A nanobody against a DUF934 domain-containing protein

Our target is a DUF934 domain-containing protein from the Paracoccaceae. Here is its sequence, which may be one domain of the protein: MNENVIVRDDGFHADDWTGAMFEIDPAAEIDLDAALAAPLVRVAFAAMTDGRGFTIARRLRAAGFTGRLRALGPLVSDQYRHARKTGFDEIEIPPALAARQPEAEWLRAAARSRRDHRSLIHGLDATRK

The site is an alanine-rich patch of loops, strand and helix, with several acidic side chains. We approach it with this nanobody: EVQLVESGGGLVQPGGSLTLSCAASGFTIDFYAMAWYRQAPGKKRELVAGITRTGSTLMADSVKGRFTISRDNAKNSVYLQMNSLRAEDTAVYYCAASFRGSFDEDSIDYWGQGTLVTVSS

The two are predicted to dock like this:
């Protein structure tokens, strides 16, 4: 009954995707031709410490993938900005993790590097509109 | 004039089979990725199956093991073999072509008019 939660920059969403997607198990051989054609690619993470999914995301974007790229697995809120930086558009997490790390934690994580980057770039003061 | 014309739709009992055909005219499918989408009443259109220019395929989870997509470039045609049909497969089925090779709906250059498949006892 409980369904996985989709995390984006603006918080939690239900998974409203229907139809075909291409699923990648990092331990298996990847049909890159099918992956590059898919409107949605979902890359599984076996554990939060498994870095293979991030390498796969970089590889797909470097090869020209422009579709939606989703990380599936037990990633935590502190990994959100890294996932975005490597090319993921969203993270799919199980309901138990969504209960332990509520939306506000993910929203704070999503905002952190934009704020730090903006402050560094503008140097003095970000009050100019 | 570019056309994609679907055929083979109809009424079928649950567990039955149908083969959908899509004949292209006004262009050759050789350089296009080809796909089948479907739209049930009140639902968004969804990608059912796709086949790239090189023959790699993509299938929705709901139809894996039951549907097969194929292409015959010499006949300028694409096919969807539908087996073990269920009531939830009832929809209008659309053939689609993408020169860019992506099955994102916004990347589709040509759409067919659709063929109705009804799965009902």
């Amino acid at each position: 009954m409980n369904e996985n939660v989709i995390v984006r920059d603006d918080g939690f969403h239900a998974d409203d995707w229907t139809g075909a997607m291409f699923e990648i198990d990092p331990a298996a051989e990847i049909d890159l031709d099918a992956a590059l054609a898919a409107p949605l690619v979902r890359v599984a993470f076996a554990a939060m410490t498994d870095g293979r999914g991030f390498t796969i995301a970089r590889r797909l974007r470097a090869a020209g993938f422009t579709g939606r790229l989703r990380a599936l697995g037990p990633l935590v809120s502190d990994q959100y900005r890294h996932a975005r930086k490597t090319g993921f558009d969203e993270i799919e997490i199980p309901p138990a993790l969504a209960a332990r790390q509520p939306e506000a934690e993910w929203l704070r994580a999503a905002a952190r590097s934009r704020r730090d980057h903006r402050s560094l770039i503008h140097g003095l003061d970000a009050t100019r509109k | 004039e570019v056309q994609l014309v679907e055929s083979g739709g109809g009424l079928v009992q649950p567990g039955g089979s149908l083969t959908l055909s899509c004949a292209a005219s006004g262009f050759t499918i050789d350089f296009y990725a080809m796909a089948w989408y479907r739209q049930a009443p009140g639902k968004k259109r969804e990608l059912v199956a796709g086949i790239t220019r090189t023959g790699s395929t993509l299938m929705a989870d709901s139809v894996k093991g039951r549907f097969t997509i194929s292409r015959d470039n010499a006949k300028n045609s694409v096919y969807l073999q539908m087996n073990s049909l269920r009531a939830e497969d009832t929809a209008v089925y659309y053939c689609a072509a993408s020169f860019r090779g992506s099955f994102d709906e916004d990347s589709i250059d040509y759409w067919g008019q659709g063929t109705l498949v009804t799965v009902s006892s």

Both the structures and the binding effects we will discuss are computed predictions, not measurements. Numbering runs sequentially along each chain and follows no antibody scheme.

At the start, the binder's framework residues Glu46, Leu47 and Ala60 cover the target loop from Thr18 to Ala20. From CDR2, Thr54 and Ser56 hydrogen-bond to target Asp33 and Asp31 respectively, while Leu58 rests against target Ala20, Phe22 and Ala38. From CDR3, Phe103 pairs its backbone with that of target Ala37. This design is our first reference, and a swap is kept only if it beats the reference of the moment.

We begin in CDR3. With Asp104Gly, the binder is predicted to hold the target less tightly. The aspartate only grazes target Pro39, yet with glycine the binder cannot be placed reliably. Extra loop flexibility could play a part, but so faint a contact does not explain the result.

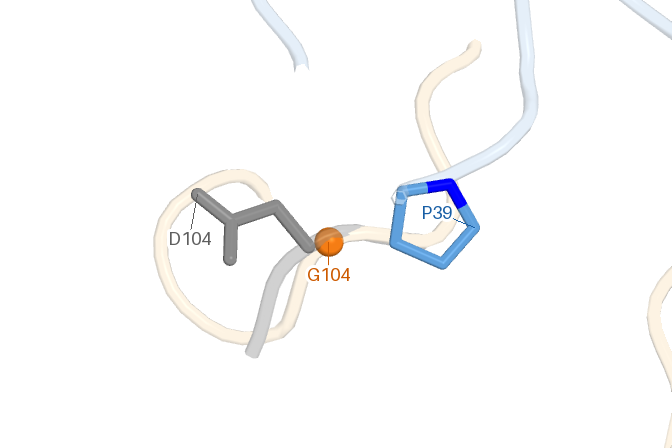
Asp104Gly is shown near target Pro39, with the old side chain in gray, the new residue in orange and the target in blue. In every panel, a dashed line is a polar contact in that particular model; a bond that most other predictions lack is treated as absent in the text.

With Ser102Met in place, the binder is expected to underperform the reference. This CDR3 serine brushes target Ala37, and the methionine variant has no dependable binding position. A long side chain may be hard to accommodate here.

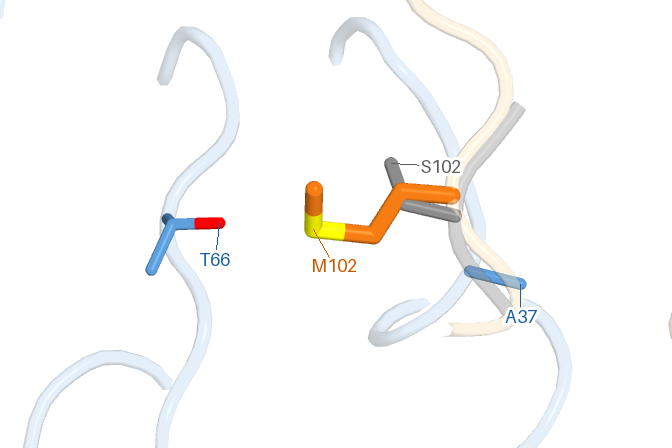
Ser102Met is laid onto the reference pose beside target Ala37 and Thr66.

Next door, the computed call for Gly101Lys is a loss. The glycine makes only glancing contact with target Ala37, and with lysine the arrangement of the complex becomes uncertain. Glycine allows backbone angles that other residues resist, and the loop may need them.

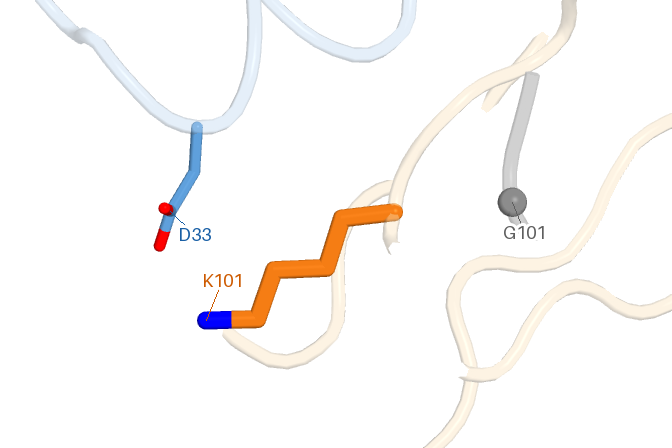
Gly101Lys is shown with target Asp33.

In the round with Ser102Val, predicted affinity falls below the reference. Serine's light touch on target Ala37 again gives way to an unsettled complex. Valine is much shorter than methionine, so length alone seems an unlikely cause. Both swaps add bulk and remove a hydroxyl.

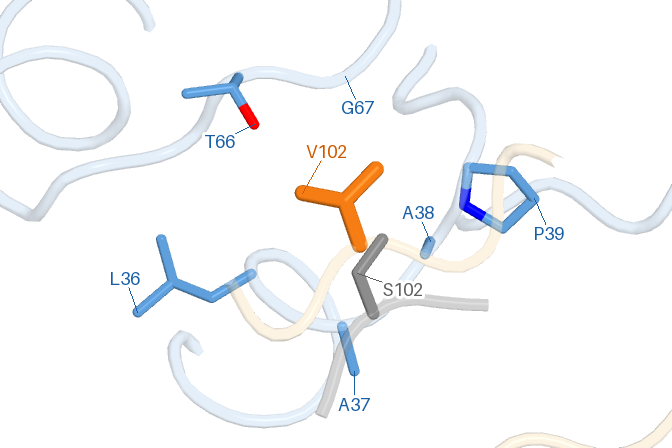
Ser102Val is shown among target Leu36 to Pro39, Thr66 and Gly67.

Over in CDR2, we compare Thr52Asn with the reference, and its modelled binding is worse. The threonine sits just within reach of target Asp33 and Ala37, while asparagine yields no trustworthy placement. Both residues are polar, so threonine's compact, branched shape may be what matters.

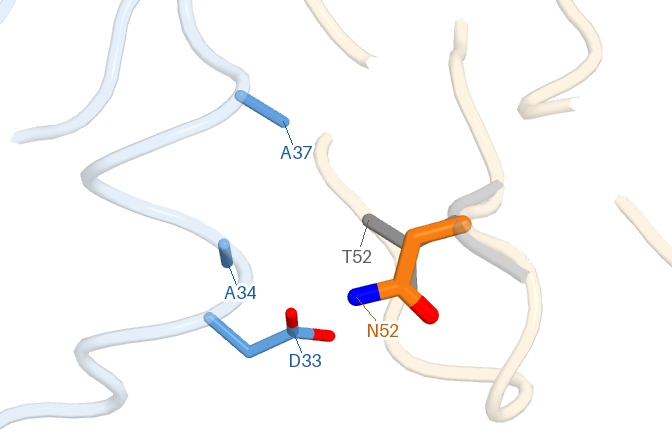
Thr52Asn is overlaid on the reference pose with target Asp33, Ala34 and Ala37.

With Ser56Ile, the binder is predicted to bind less tightly. This CDR2 serine hydrogen-bonds to target Asp31 and nestles against Ala34. The variant's contacts are uncertain, but isoleucine's side chain cannot make that bond, and its greasy bulk probably suits an acidic neighbour poorly.

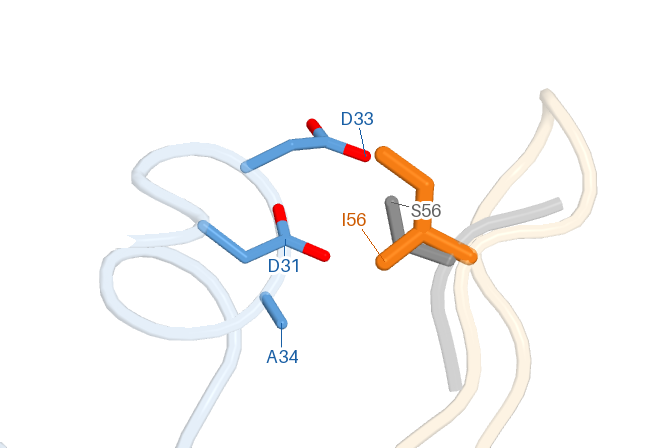
Ser56Ile is laid onto the reference pose near target Asp31, Asp33 and Ala34.

With Gly101Phe in place, the binder is computed to trail the reference. Where glycine skimmed target Ala37, we now have no clear binding geometry. An aromatic ring and a charged chain both lose here, which suggests a limit set by space or backbone shape.

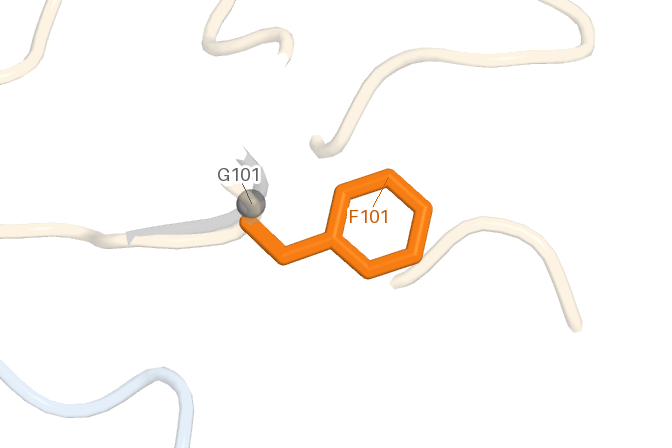
Gly101Phe is overlaid on the reference pose, with no target residue close enough to draw.

The predicted call for Ser56Thr is a loss. Threonine keeps a hydroxyl like the one serine offers target Asp31, yet the complex is no longer well defined. Taken with the isoleucine result, this suggests that a branched side chain fits badly beside target Ala34.

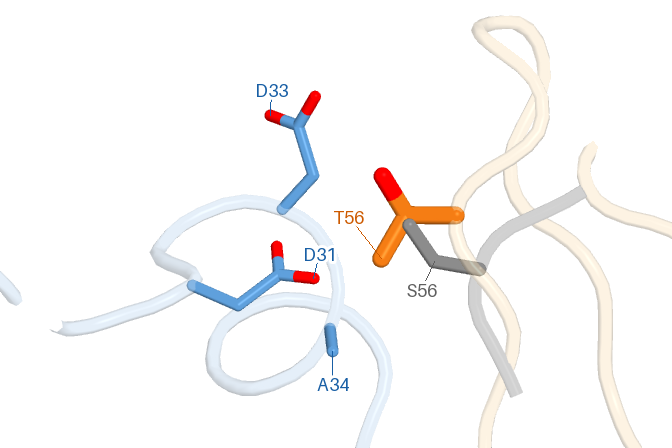
Ser56Thr is shown with target Asp31, Asp33 and Ala34.

For Thr52Asp, computed affinity is diminished against the reference. We go from marginal contact with target Asp33 and Ala37 to a doubtful placement. Repulsion from Asp33 may contribute, but neutral asparagine also loses, so the shared cause may be the loss of threonine's shape.

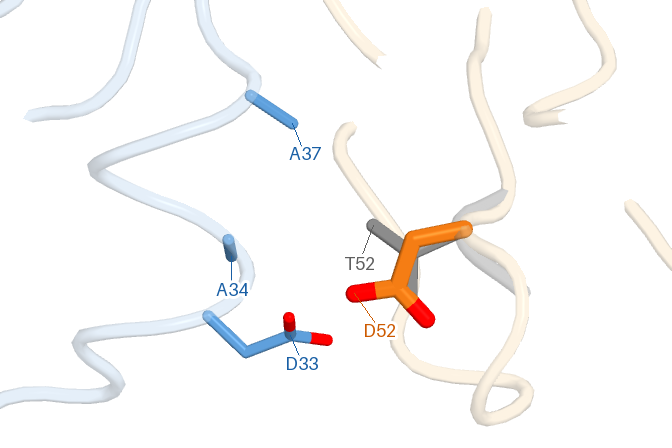
Thr52Asp is laid onto the reference pose beside target Asp33, Ala34 and Ala37.

We set Gly101Val against the reference, and its predicted binding is worse. Glycine's faint contact with target Ala37 gives way to another unresolved complex. Three quite different side chains have now lost here, consistent with a turn that works best without one.

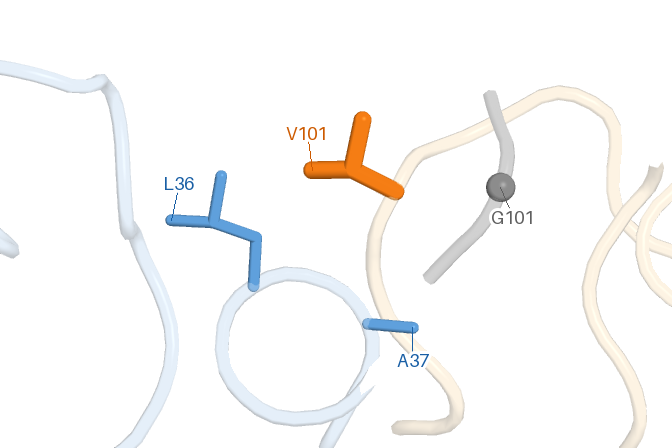
Gly101Val is overlaid on the reference pose near target Leu36 and Ala37.

Thr54Lys, in CDR2, appears beneficial to predicted binding. Threonine hydrogen-bonds to target Asp33, whereas lysine lies against the same residue without that bond. No salt bridge is seen, but a positive charge plausibly suits this acidic stretch well enough to repay the lost bond. We keep Lys54, and this variant becomes the reference.

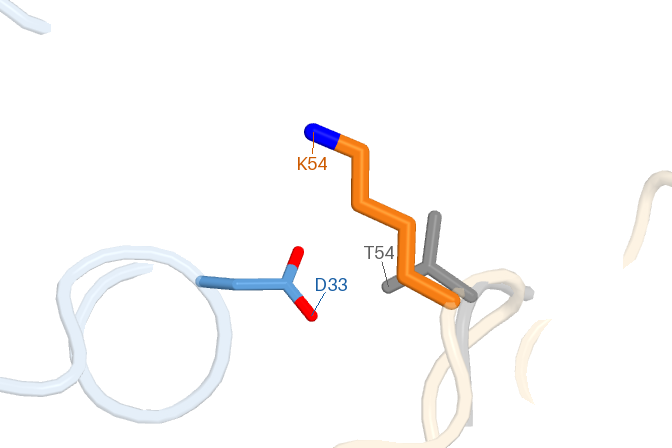
Thr54Lys is shown beside target Asp33.

With Asp104Gly, now on top of Lys54, the binder is predicted to bind more tightly. The aspartate grazes target Pro39, and the glycine lightly touches both Pro39 and Ala37. Nearby, binder Ser102 gains a hydrogen bond to the backbone of target Ala37, so glycine may let CDR3 settle into a better position. Remember that this same swap lost in the starting design. Perhaps the freedom helps only once Lys54 steadies the complex. The reference now carries both swaps.

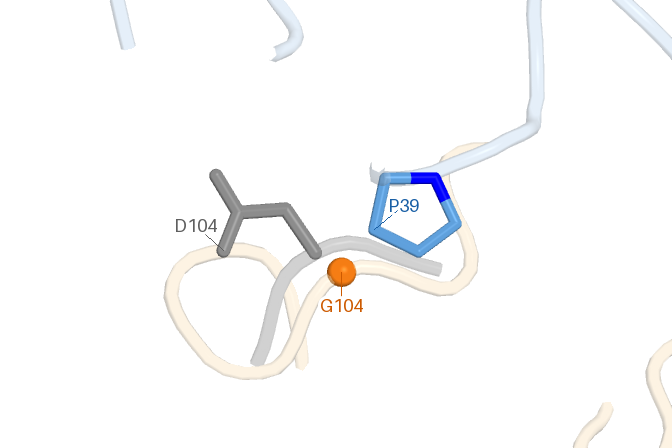
Asp104Gly is shown in the Lys54 design with target Pro39.

With Leu58Lys in place, the binder is expected to fall far short of the reference. By now this CDR2 leucine is tucked against target Ala20, Met21, Phe22 and Ala38, and with lysine no reliable complex emerges. The likely cost is putting a charge into a nonpolar patch, so we keep leucine.

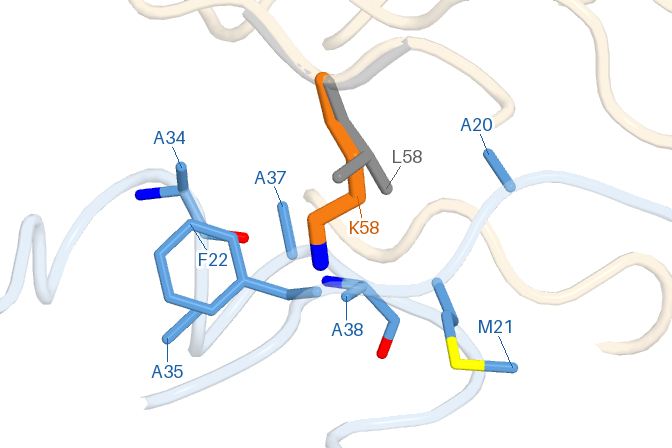
Leu58Lys is laid onto the reference pose among target residues including Ala20, Met21, Phe22 and Ala38.

The computed call for Phe99Arg, in CDR3, is a gain. Neither side chain keeps a steady contact with the target, so contacts do not explain it. Longer-range attraction to an acidic site is one possibility, and a change in loop shape is another. Arg99 joins the reference.

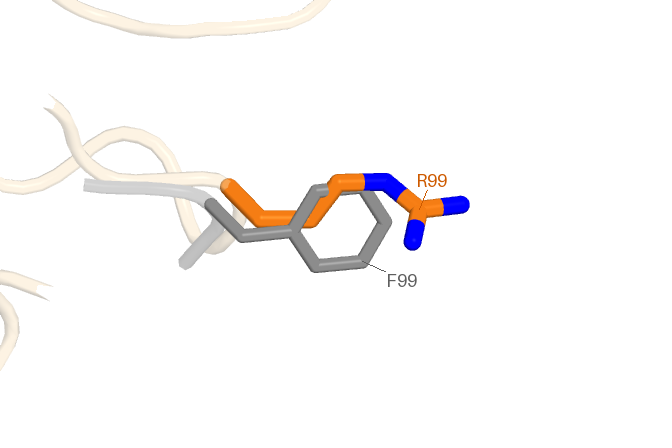
Phe99Arg is shown with no target residue close enough to draw.

With Met59Leu, predicted affinity stays about level with the reference. Both residues only brush target Ala20 from CDR2, so exchanging one nonpolar side chain for another probably changes little. The reference keeps methionine.

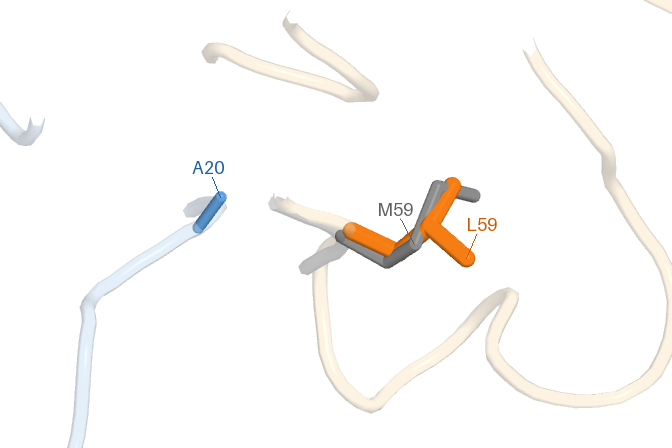
Met59Leu is shown near target Ala20.

We compare Leu58Lys with the reference again, now with Arg99 present, and its modelled binding is far worse. Leucine's fit against target Ala20, Met21, Phe22 and Ala38 once more gives way to an uncertain placement. Unlike Asp104Gly, this swap gives the same answer in both backgrounds, and we leave it out.

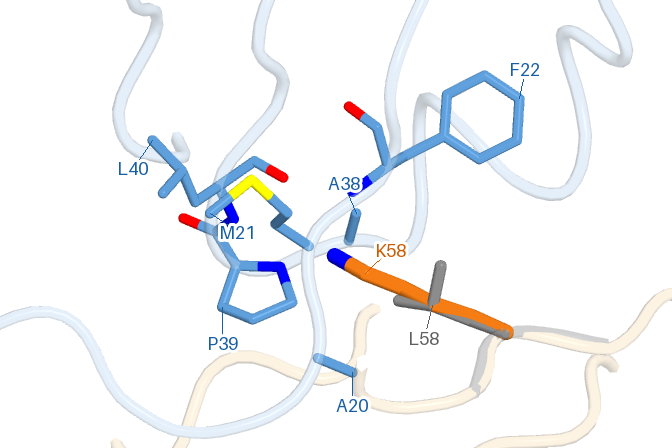
Leu58Lys is overlaid on the Arg99 design's pose with target Ala20 to Phe22 and Ala38 to Leu40.

The best design of the series therefore carries Thr54Lys, Phe99Arg and Asp104Gly. Its predicted binding is far better than the start's, and its interface is modelled with confidence. Here is its sequence: EVQLVESGGGLVQPGGSLTLSCAASGFTIDFYAMAWYRQAPGKKRELVAGITRKGSTLMADSVKGRFTISRDNAKNSVYLQMNSLRAEDTAVYYCAASRRGSFGEDSIDYWGQGTLVTVSS

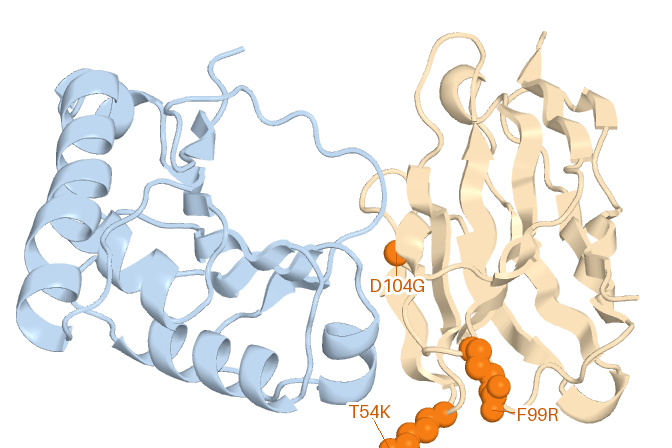
The whole final complex shows the target in pale blue and the binder in pale orange, with Thr54Lys, Phe99Arg and Asp104Gly as orange spheres.

So what does this target want? The predictions favor a nonpolar side chain at binder position 58, where leucine covers target Ala20, Met21, Phe22 and Ala38. Alongside it, binder Glu46, Leu47 and Ala60 hold the target's Thr18 to Ala20 loop, and binder Phe103 holds target Ala37, although no round varies those four.

Facing target Asp31 and Asp33, the predictions favor lysine at binder position 54 and the small hydroxyl residues Thr52 and Ser56. In the final model both of these hydrogen-bond to Asp33, and Ser56 also bonds to Asp31. In CDR3, the preference is for Arg99, Gly101 and Ser102, with Gly104 once Lys54 is present.

The things to avoid are lysine at 58, added bulk at 101 or 102, branching at 56, and asparagine or aspartate at 52. Positive charge is predicted to help at 54 and 99 but to hurt at 58 and 101, so its value depends on where you put it.